# Matching a charged rim and a greasy groove: a helical minibinder against RuvA

The target is the Holliday junction branch migration complex subunit RuvA from Paenibacillaceae, a bacterial protein that holds four-way DNA junctions while its partner RuvB drives branch migration. The chosen site sets a mixed chemical problem. Its helices expose a strip of leucine, methionine, alanine and phenylalanine that wants to be covered by nonpolar side chains. Around that strip lie glutamates, an aspartate, an arginine and a lysine, so a charge that helps at one point can repel at another. At one end a helix gives way to a loop with a tyrosine and exposed backbone, which calls for hydrogen bonding as well as packing. A binder must satisfy all three at once.

The structures and the binding effects described here are computed; plausible as they may be, they are predictions and not measurements.

Target, RuvA: MIDYVKGRVVHLDTEYIVVDVRDIGYQVYTPNPYQFAKHDEAITVYTHHHVREDATLLFGFATREEQRMFRTLLDVSGIGPRVALGILAGGKPDAVAAAIRQENISFLTKLPGIGKKTAQRMILDLKDKLEAVSGGFSITADGVAFDTPQPAFEVAGEGGIAWREAREGLSALGYTSAELDRAWQGMKDKVTPDETVDALMKRALGQLFKG

Starting binder, 73 residues: SARRRRRQVRLFTRAMRVLMSMFEEVEVTPESIALMKAQKDRLIAFYKREDIPPTPDTLAYIERVERIVRANQ

This is the structural model for those sequences.
């Protein structure tokens, strides 16, 4: 697995750069090829080695943060390498991570190739994997979210703390954010304030079965 | 993290119990069998994606769905 290449950029294209590493030109697809135009010296490009049946592609980034975010984005259903590159061309890793943690649909849908359904999937799949850090984002090796300072109890979203927990459980069964949002819209007017997490899960599964 | 993984397993197990209790009361029809198969496939995909071992409750659900499918072929 190629983790990085170190060399001079000898060619720029609209979608990739060529990095000369001891007389081997590595074609590296990157969010912003022209960010490398000013460098005459050897640089380190952090890579993701992507293998398909018909190709081996090398994706590359100026920072470890971008490399980690790219790999994280590929875990989301409906996000392939081209869409993930577009996301990183449109937003810095920390801005993307913050938008995911804050469930900022408006920001995410402005990214290239990201509609409401994909933005909701990004939030559902990635919110727990991302941690808040001052001035940056990171995925820890153990996946612990870094979320401080935190209130004495969590602030409830739409549907309250019970729905948030029910939603997380249903997400763990493999339901998408879009499916869960539709289920909630179909049931929210019938939900009583004292319903348990289990009761909400049952109502939501009933909606999901109709669907 | 071990903490995040334990939370995911706990929430998954809770959702699984609710799902199984709903299917205990469902009439076996071609439509409900298709639903059970679809939910089973989502569970299998989840275990693959998260790289975690199935819980006893999950295995019991999968076995139950497979028995119902065989009995109604």
């Amino acid at each position: 697995m190629i983790d990085y290449v170190k060399g001079r950029v000898v060619h720029l294209d609209t979608e990739y750069i060529v990095v000369d590493v001891r007389d081997i030109g590595y074609q590296v697809y990157t969010p912003n090829p022209y960010q490398f135009a000013k460098h005459d010296e050897a640089i380190t490009v952090y890579t993701h080695h992507h293998v398909r049946e018909d190709a081996t592609l090398l994706f590359g980034f100026a920072t470890r943060e971008e490399q980690r975010m790219f790999r994280t984005l590929l875990d989301v259903s409906g996000i392939g390498p081209r869409v993930a590159l577009g996301i990183l061309a449109g937003g810095k890793p920390d801005a993307v991570a913050a938008a995911i943690r804050q469930e900022n649909i408006s920001f995410l849908t402005k990214l290239p190739g990201i509609g409401k359904k994909t933005a909701q999937r990004m939030i559902l799949d990635l919110k727990d994997k991302l941690e808040a850090v001052s001035g940056g984002f990171s995925i820890t090796a153990d996946g612990v979210a870094f979320d401080t300072p935190q209130p004495a109890f969590e602030v409830a979203g739409e549907g309250g703390i019970a729905w948030r927990e029910a939603r997380e459980g249903l997400s763990a069964l493999g339901y998408t954010s879009a499916e869960l949002d539709r289920a909630w819209q179909g049931m929210k007017d019938k939900v009583t304030p004292d319903e348990t997490v289990d009761a909400l899960m049952k109502r939501a599964l009933g909606q999901l079965f109709k669907g | 993290s071990a903490r995040r993984r334990r939370r995911q397993v706990r929430l998954f197990t809770r959702a699984m119990r609710v799902l199984m209790s709903m299917f205990e009361e469902v009439e076996v029809t071609p439509e409900s069998i298709a639903l059970m198969k679809a939910q089973k496939d989502r569970l299998i995909a989840f275990y693959k994606r998260e790289d975690i071992p199935p819980t006893p409750d999950t295995l019991a659900y999968i076995e139950r769905v497979e028995r119902i499918v065989r009995a109604n072929q």

The starting binder laid two helices on the site. On helix 1, Arg7 formed a salt bridge with target Glu168 but sat near the like charge of target Arg164. Leu11 lay against Glu168, Phe12 covered Ala172 and Leu173, and Arg14 paired with Asp198. Ala15, Val18, Leu19, Met22 and Phe23 continued along the greasy strip towards target Phe209. From helix 2, Leu35 also met Phe209, while Gln39 and Arg42 served the loop around Gly174 and Tyr175. This design was the first current lead.

## Arg14→Trp with Met22→Gln

This candidate changed two helix 1 residues, Arg14→Trp and Met22→Gln, and ranked lower than the current lead, which stayed in place. Arg14 had bridged to target Asp198 and lain along Val197 and Met201; Met22 had covered Lys202, Leu205 and Phe209. The model did not settle on a trustworthy placement for the new side chains. Tryptophan cannot replace arginine's positive charge, and glutamine is more polar than methionine, so either loss may have contributed.

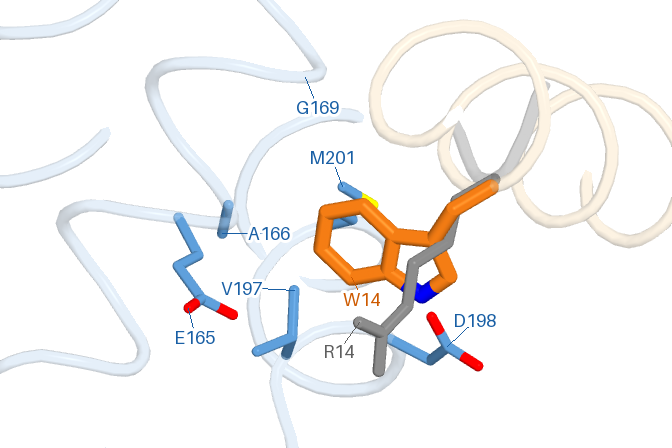
Arg14→Trp laid onto the earlier design's pose, with the old side chain grey, the new one orange and target residues blue, including Val197, Asp198 and Met201. The close-ups each come from a single predicted structure, whose polar contacts are dashed; a bond that most other predictions lack is treated as absent in the text.

## Met22→Ile

Here Met22→Ile was the only edit, and the candidate scored level with the current lead, so it was not carried forward. Isoleucine kept all three of methionine's target neighbours, Lys202, Leu205 and Phe209, although the pose shifted. One nonpolar side chain had replaced another of similar size, which probably explains the even result.

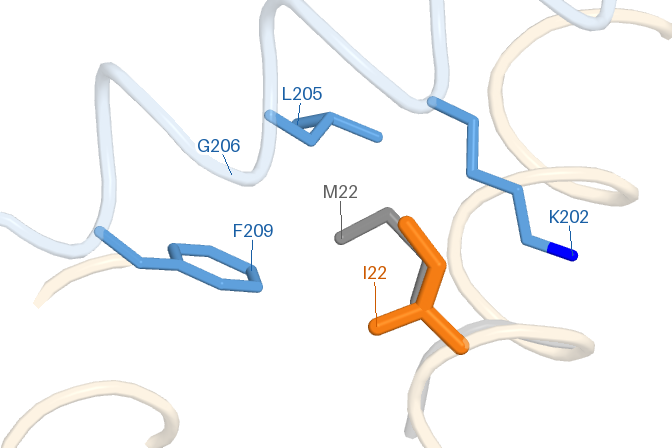
Met22→Ile beside target residues Lys202, Leu205, Gly206 and Phe209.

## Arg14→Glu with Arg42→Val

With Arg14→Glu on helix 1 and Arg42→Val on helix 2, the candidate was a poorer predicted binder than the current lead, and both arginines were retained. Arg14 had paired with target Asp198. Arg42 had hydrogen-bonded to the backbone of Gly174, lain against Tyr175 and bridged to Glu179. No reliable pose emerged for the pair. Glutamate would bring negative charge towards an aspartate, and valine can form neither the hydrogen bond nor the salt bridge; the two effects cannot be separated here.

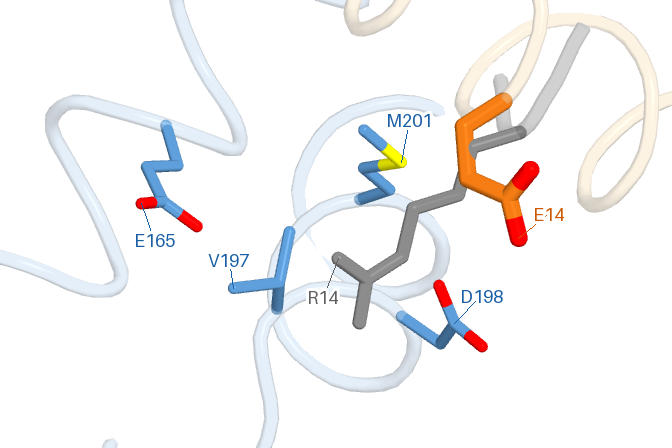
Arg14→Glu laid onto the earlier design's pose, near target residues Glu165, Val197, Asp198 and Met201.

## Arg4→Glu, Val18→Tyr, Leu19→Ser and Arg42→Met

Four edits arrived together: Arg4→Glu, Val18→Tyr and Leu19→Ser on helix 1, and Arg42→Met on helix 2. The modelled interface deteriorated greatly, and none was kept. Arg4 had only grazed target Val144 and Ala145, but Val18 had covered Asp198, Met201 and Lys202, Leu19 had met Leu205 and Phe209, and Arg42 had anchored the loop. The new arrangement could not be placed with confidence. Losing nonpolar cover at 19 and charge at 42 are plausible causes, but the set does not reveal which edit mattered most.

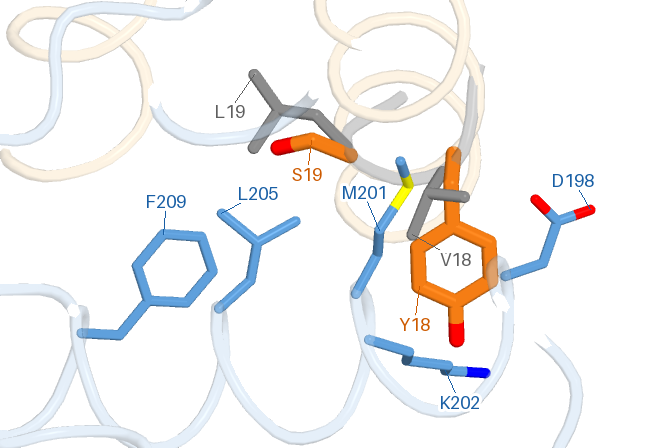
Val18→Tyr and Leu19→Ser laid onto the earlier design's pose, near target residues Asp198, Met201, Lys202, Leu205 and Phe209.

## Arg7→Asp with Ala15→Gly

Arg7→Asp and Ala15→Gly, both on helix 1, gave a candidate that scored below the current lead, which was left unchanged. Arg7 had bridged to target Glu168 despite its closeness to Arg164, and Ala15 had fitted against Gly169, Leu173 and Met201. The modelled pose was too uncertain to show what replaced those contacts. Aspartate would set negative charge facing a glutamate, a likely penalty, while glycine removes even alanine's small side chain.

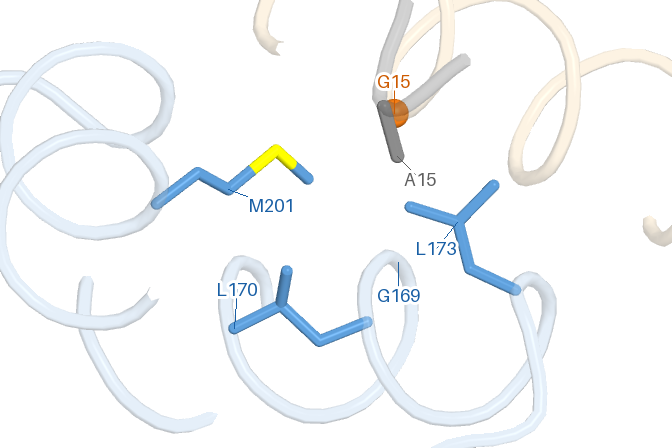
Ala15→Gly near target residues Gly169, Leu170, Leu173 and Met201.

## Leu11→Phe with Val18→Met

Leu11→Phe and Val18→Met enlarged two nonpolar side chains on helix 1, and the candidate was predicted to bind worse than the current lead. Neither was adopted. Leu11 had rested on target Glu168, and Val18 on Asp198, Met201 and Lys202. With no dependable pose, the new contacts are unknown. Both replacements stayed nonpolar, so extra bulk is the likelier difficulty, at one position or both.

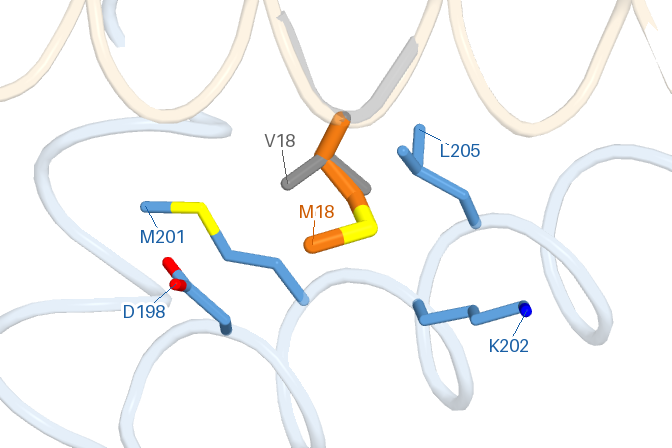
Val18→Met near target residues Asp198, Met201, Lys202 and Leu205.

## Ala2→Leu

Ala2→Leu, near the start of the binder, left the predicted ranking essentially unchanged, and the current lead kept its alanine. Neither side chain held a lasting contact with the target, though the pose moved. A larger nonpolar group probably offers little where it has no target surface to cover.

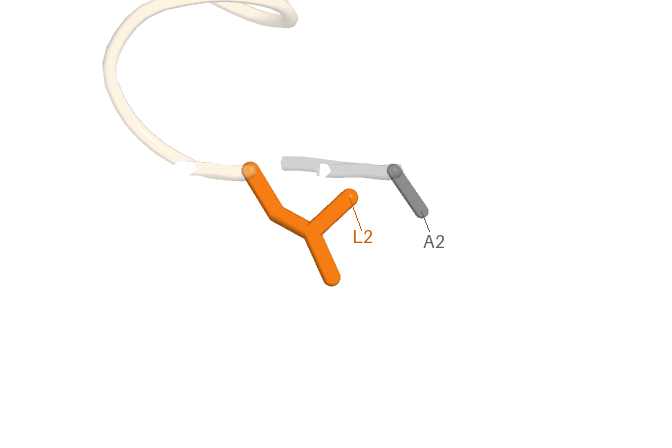
Ala2→Leu, with the old binder laid onto the new pose and no target residue close enough to be drawn.

## Leu19→Val

Leu19→Val trimmed one side chain in the middle of helix 1, and the candidate ranked higher than its predecessor. It became the current lead, so Val19 was carried forward. Leu19 had touched target Leu205 and Phe209; Val19 kept only Leu205. The pose shifted, and Arg14 lost some packing against Asp198. Fewer contacts do not explain a gain, though the smaller nonpolar side chain may simply fit the shifted pose better.

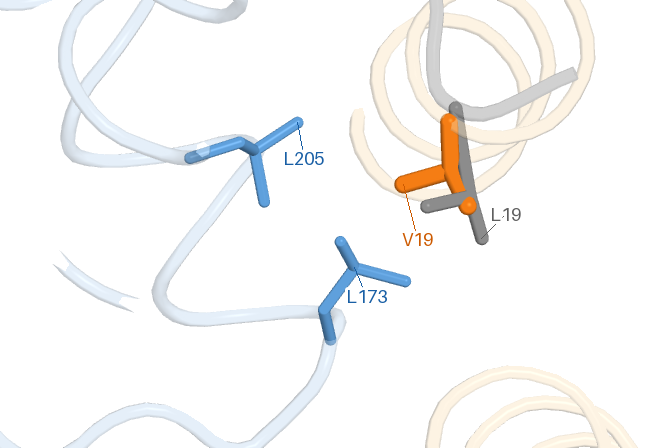
Leu19→Val, with the old binder laid onto the new pose, near target residues Leu173 and Leu205.

## Arg14→His with Met22→Phe

Arg14→His and Met22→Phe were tried together on the Val19 background, and the result ranked below the current lead. Both original residues stayed. His14 kept a hydrogen bond to target Asp198 but lost the salt bridge and the packing on Val197 and Met201. Phe22 retained Lys202, Leu205 and Phe209 and added Gly206. Elsewhere, Ser21 and Glu25 gained polar links to Lys202, while Val18 lost Leu205 and Gln39 lost Phe209. The weaker charge pairing at 14 may have outweighed the gains, but the edits were not tested apart.

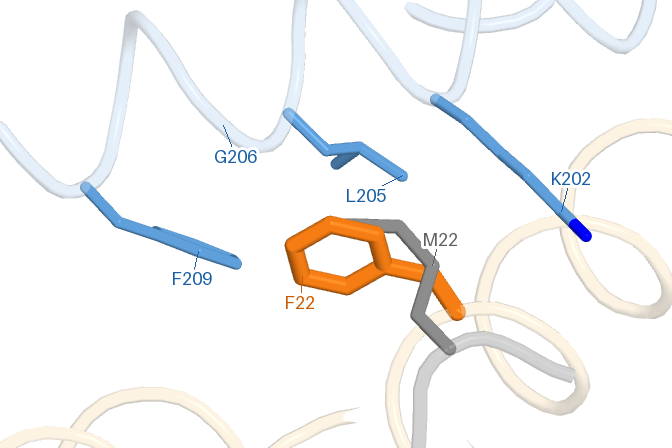
Met22→Phe near target residues Lys202, Leu205, Gly206 and Phe209.

## Arg4→Thr

Arg4→Thr, a single edit near the beginning of helix 1, matched the current lead in the predictions and was not taken up. Neither arginine nor threonine made a steady contact with the target. That absence probably accounts for the flat result: a positive charge was lost, but it had no settled partner.

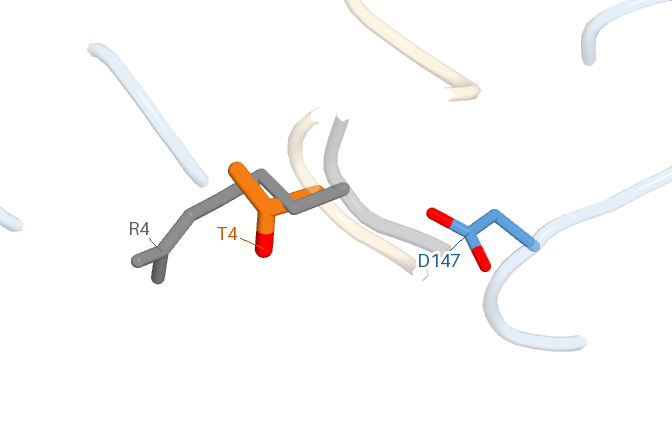
Arg4→Thr, with the old binder laid onto the new pose, near target residue Asp147.

## Ser21→Arg

Ser21→Arg, again a lone edit on helix 1, was a far better predicted binder than the previous design. It became the current lead, and Arg21 was kept. Arg21 itself formed no steady target contact. Instead the pose shifted and helix 2 engaged more fully: Arg42 packed on target Leu173, Phe46 covered Ala172, and Arg49 hydrogen-bonded to the backbone of Ala172. Those additions plausibly underlie the gain, but the contacts do not show how Arg21 brought them about.

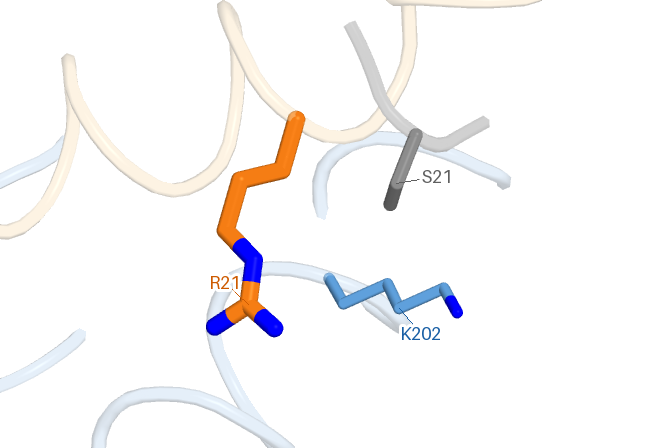
Ser21→Arg near target residue Lys202.

## Glu27→Pro with Leu43→Met

Glu27→Pro, in the loop between the helices, came with Leu43→Met on helix 2. The modelled interface improved, and both edits entered the current lead. Position 27 had no steady target contact before or after, and residue 43 only brushed target Leu173 in either form. The pose shifted, but these contacts do not explain the improvement. Proline's restricted backbone may suit the loop; still, the pair gives no way to divide the credit.

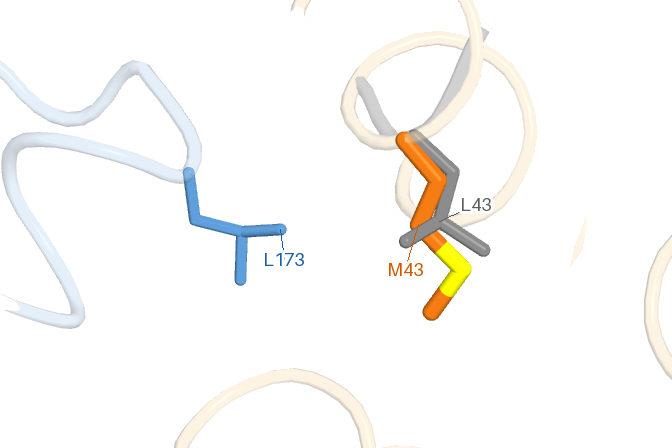
Leu43→Met, with the old binder laid onto the new pose, near target residue Leu173.

## Arg7→Gln with Val18→Gly

Arg7→Gln and Val18→Gly together produced a candidate that scored far below the current lead, and both were dropped. By this stage Arg7 bridged to both target Glu165 and Glu168, while Val18 covered Asp198, Met201, Lys202 and Leu205. The model gave no dependable placement for the replacements. Glutamine has no charge to offer the glutamates and glycine has no side chain to cover the strip, so both losses are reasonable suspects.

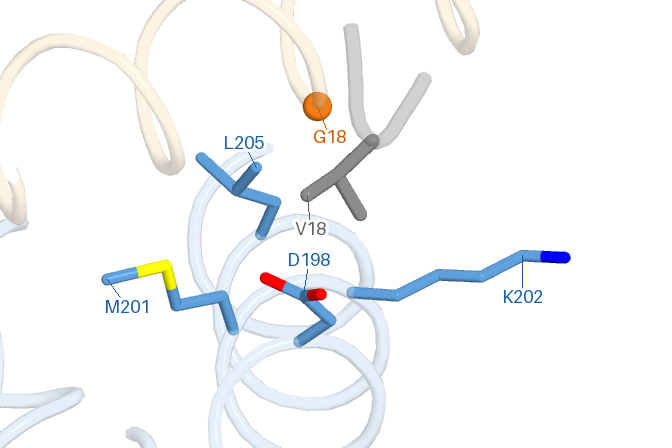
Val18→Gly near target residues Asp198, Met201, Lys202 and Leu205.

## Leu11→Val with Phe12→Arg

Leu11→Val and Phe12→Arg altered neighbouring helix 1 residues, and the candidate was predicted to bind worse than the current lead, which remained. Val11 still lay on target Glu168, but Arg12 kept only Ala172 and lost Leu173. The pose shifted: Arg7 lost its bridge to Glu165, and Val18 lost Leu205. Val19 reached Leu173, Glu25 bridged to Lys202, and Gln39 hydrogen-bonded to the backbone of Leu173, without rescuing the ranking. Putting a charged group where an aromatic one had covered nonpolar surface may be part of the cause.

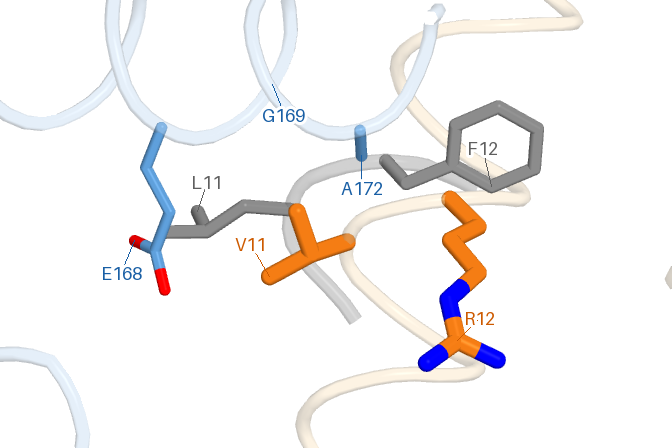
Leu11→Val and Phe12→Arg, with the old binder laid onto the new pose, near target residues Glu168, Gly169 and Ala172.

## Lys48→Arg

Lys48→Arg exchanged one positive residue for another on helix 2, and the candidate tied with the current lead, so lysine stayed. Neither version held a steady target contact. Arg21 gained a salt bridge to target Asp198, yet the predicted ranking did not move. Keeping the same charge at a position away from the target probably changed little.

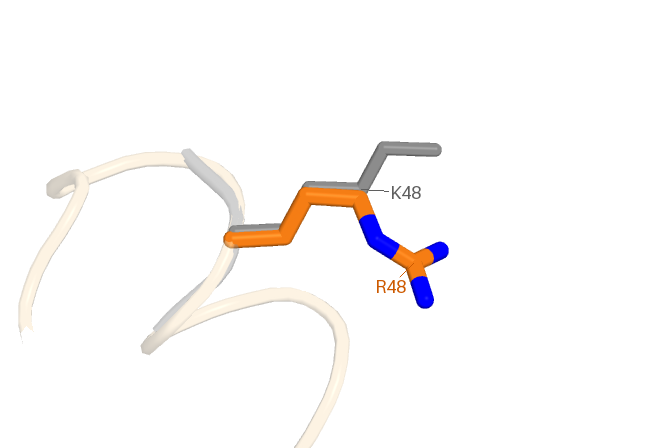
Lys48→Arg, with the old binder laid onto the new pose and no target residue close enough to be drawn.

## Gln8→Arg, Glu25→Asp, Ala34→Arg and Ala38→Asp

This group joined Gln8→Arg on helix 1 and Glu25→Asp in the loop with Ala34→Arg and Ala38→Asp on helix 2. It ranked above the previous design, and all four edits passed into the current lead. Residue 8 still only skimmed target Ala172, residues 25 and 34 made no steady contact, and Asp38 came just within reach of Tyr175. Arg14 even lost packing on Asp198. The contacts therefore leave the gain unexplained, and no single edit can claim it.

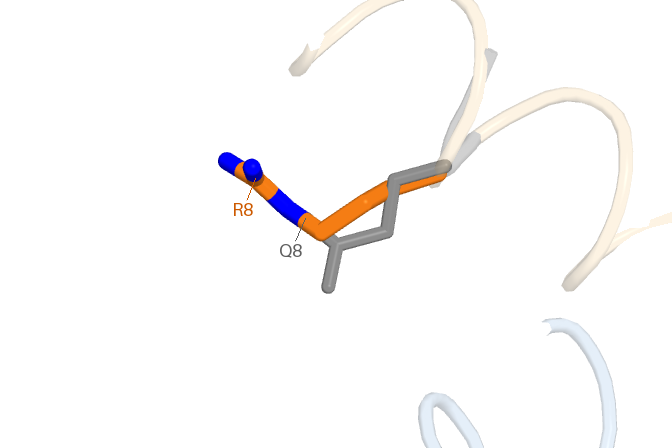
Gln8→Arg, with the old binder laid onto the new pose and no target residue close enough to be drawn.

## Arg42→Leu

Arg42→Leu was tested alone on helix 2, and it made a poorer predicted binder than the current lead, so Arg42 was kept. Arginine had hydrogen-bonded to the backbone of target Leu173 and Gly174 while packing on Leu173 and Tyr175. Leucine still packed there, and on Gly174 too, but the hydrogen bonds were gone. Ala15 also lost Leu173. Since nonpolar contact survived, the missing polar links are the likeliest reason.

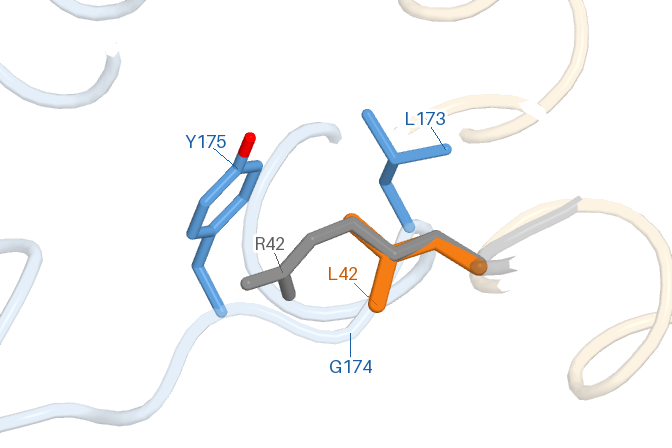
Arg42→Leu, with the old binder laid onto the new pose, near target residues Leu173, Gly174 and Tyr175.

## Arg7→Met, Ala15→Leu, Phe46→Glu and Arg49→Met

Arg7→Met and Ala15→Leu on helix 1 were combined with Phe46→Glu and Arg49→Met on helix 2. The candidate ranked far lower than the current lead, and nothing was carried over. The four original residues had supplied, in order, salt bridges to target Glu165 and Glu168, a close fit on Gly169, Leu173 and Met201, cover for Ala172, and a hydrogen bond to the Ala172 backbone. No convincing pose replaced them. Lost charge, added bulk and a glutamate on nonpolar surface could each have hurt, but their shares are unknown.

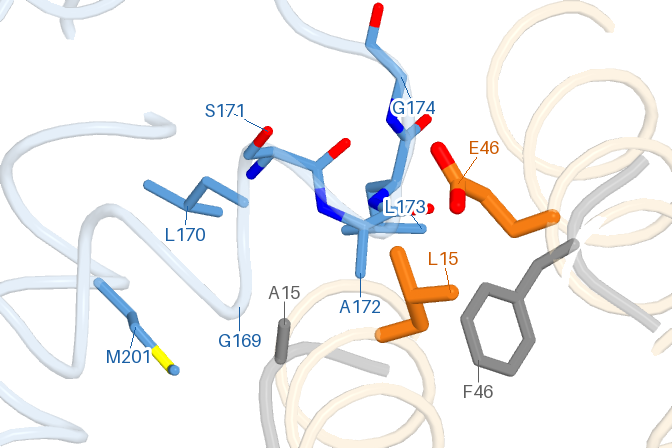
Ala15→Leu and Phe46→Glu laid onto the earlier design's pose, near target residues including Gly169, Ala172, Leu173 and Met201.

## The best design and what this target wants

The overall best was the design completed by Gln8→Arg, Glu25→Asp, Ala34→Arg and Ala38→Asp, which also carried Leu19→Val, Ser21→Arg, Glu27→Pro and Leu43→Met. It was a far better predicted binder than the start, with a confidently modelled interface.

Final binder: SARRRRRRVRLFTRAMRVVMRMFEDVPVTPESIRLMKDQKDRMIAFYKREDIPPTPDTLAYIERVERIVRANQ

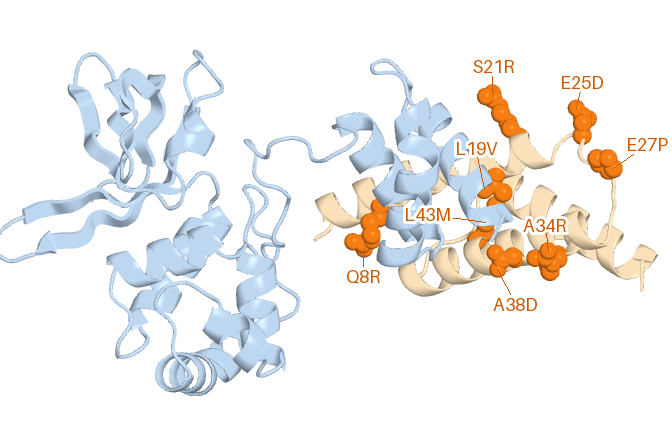
The whole final complex, with the target pale blue, the binder pale orange and the side chains that differ from the start shown as orange spheres.

The predictions favour a positive residue at 7, facing target Glu165 and Glu168, and another at 14, facing Asp198. Every replacement of either arginine ranked lower, though always alongside other edits. Arg42 has firmer support: leucine alone lost ground there, so this position seems to need hydrogen bonding to the loop backbone as well as packing.

Between those anchors, the predictions favour nonpolar side chains of fitted size. Leu11 and Phe12 cover the upper strip, Ala15 is small, and Val18 is intermediate; larger and smaller substitutes at 15 and 18 appeared only in losing combinations. At 19, valine alone improved on leucine. At 22, methionine and isoleucine were equivalent, while glutamine and phenylalanine fell short in company with changes at 14. Phe46 and Arg49 appear to extend the interface over Ala172, though they were tested only within a losing group. Phe23, Leu35 and Gln39 also make contacts, but were never varied.

What the predictions advise against is negative charge facing the target's acidic residues, and polar or charged groups over its greasy strip. Residues 2, 4 and 48 tolerated single swaps without benefit. Yet distance from the target does not make a position irrelevant: Arg21 brought a large predicted gain without a steady contact of its own, and the edits in the loop and on the outer faces helped as groups for reasons the contacts do not reveal.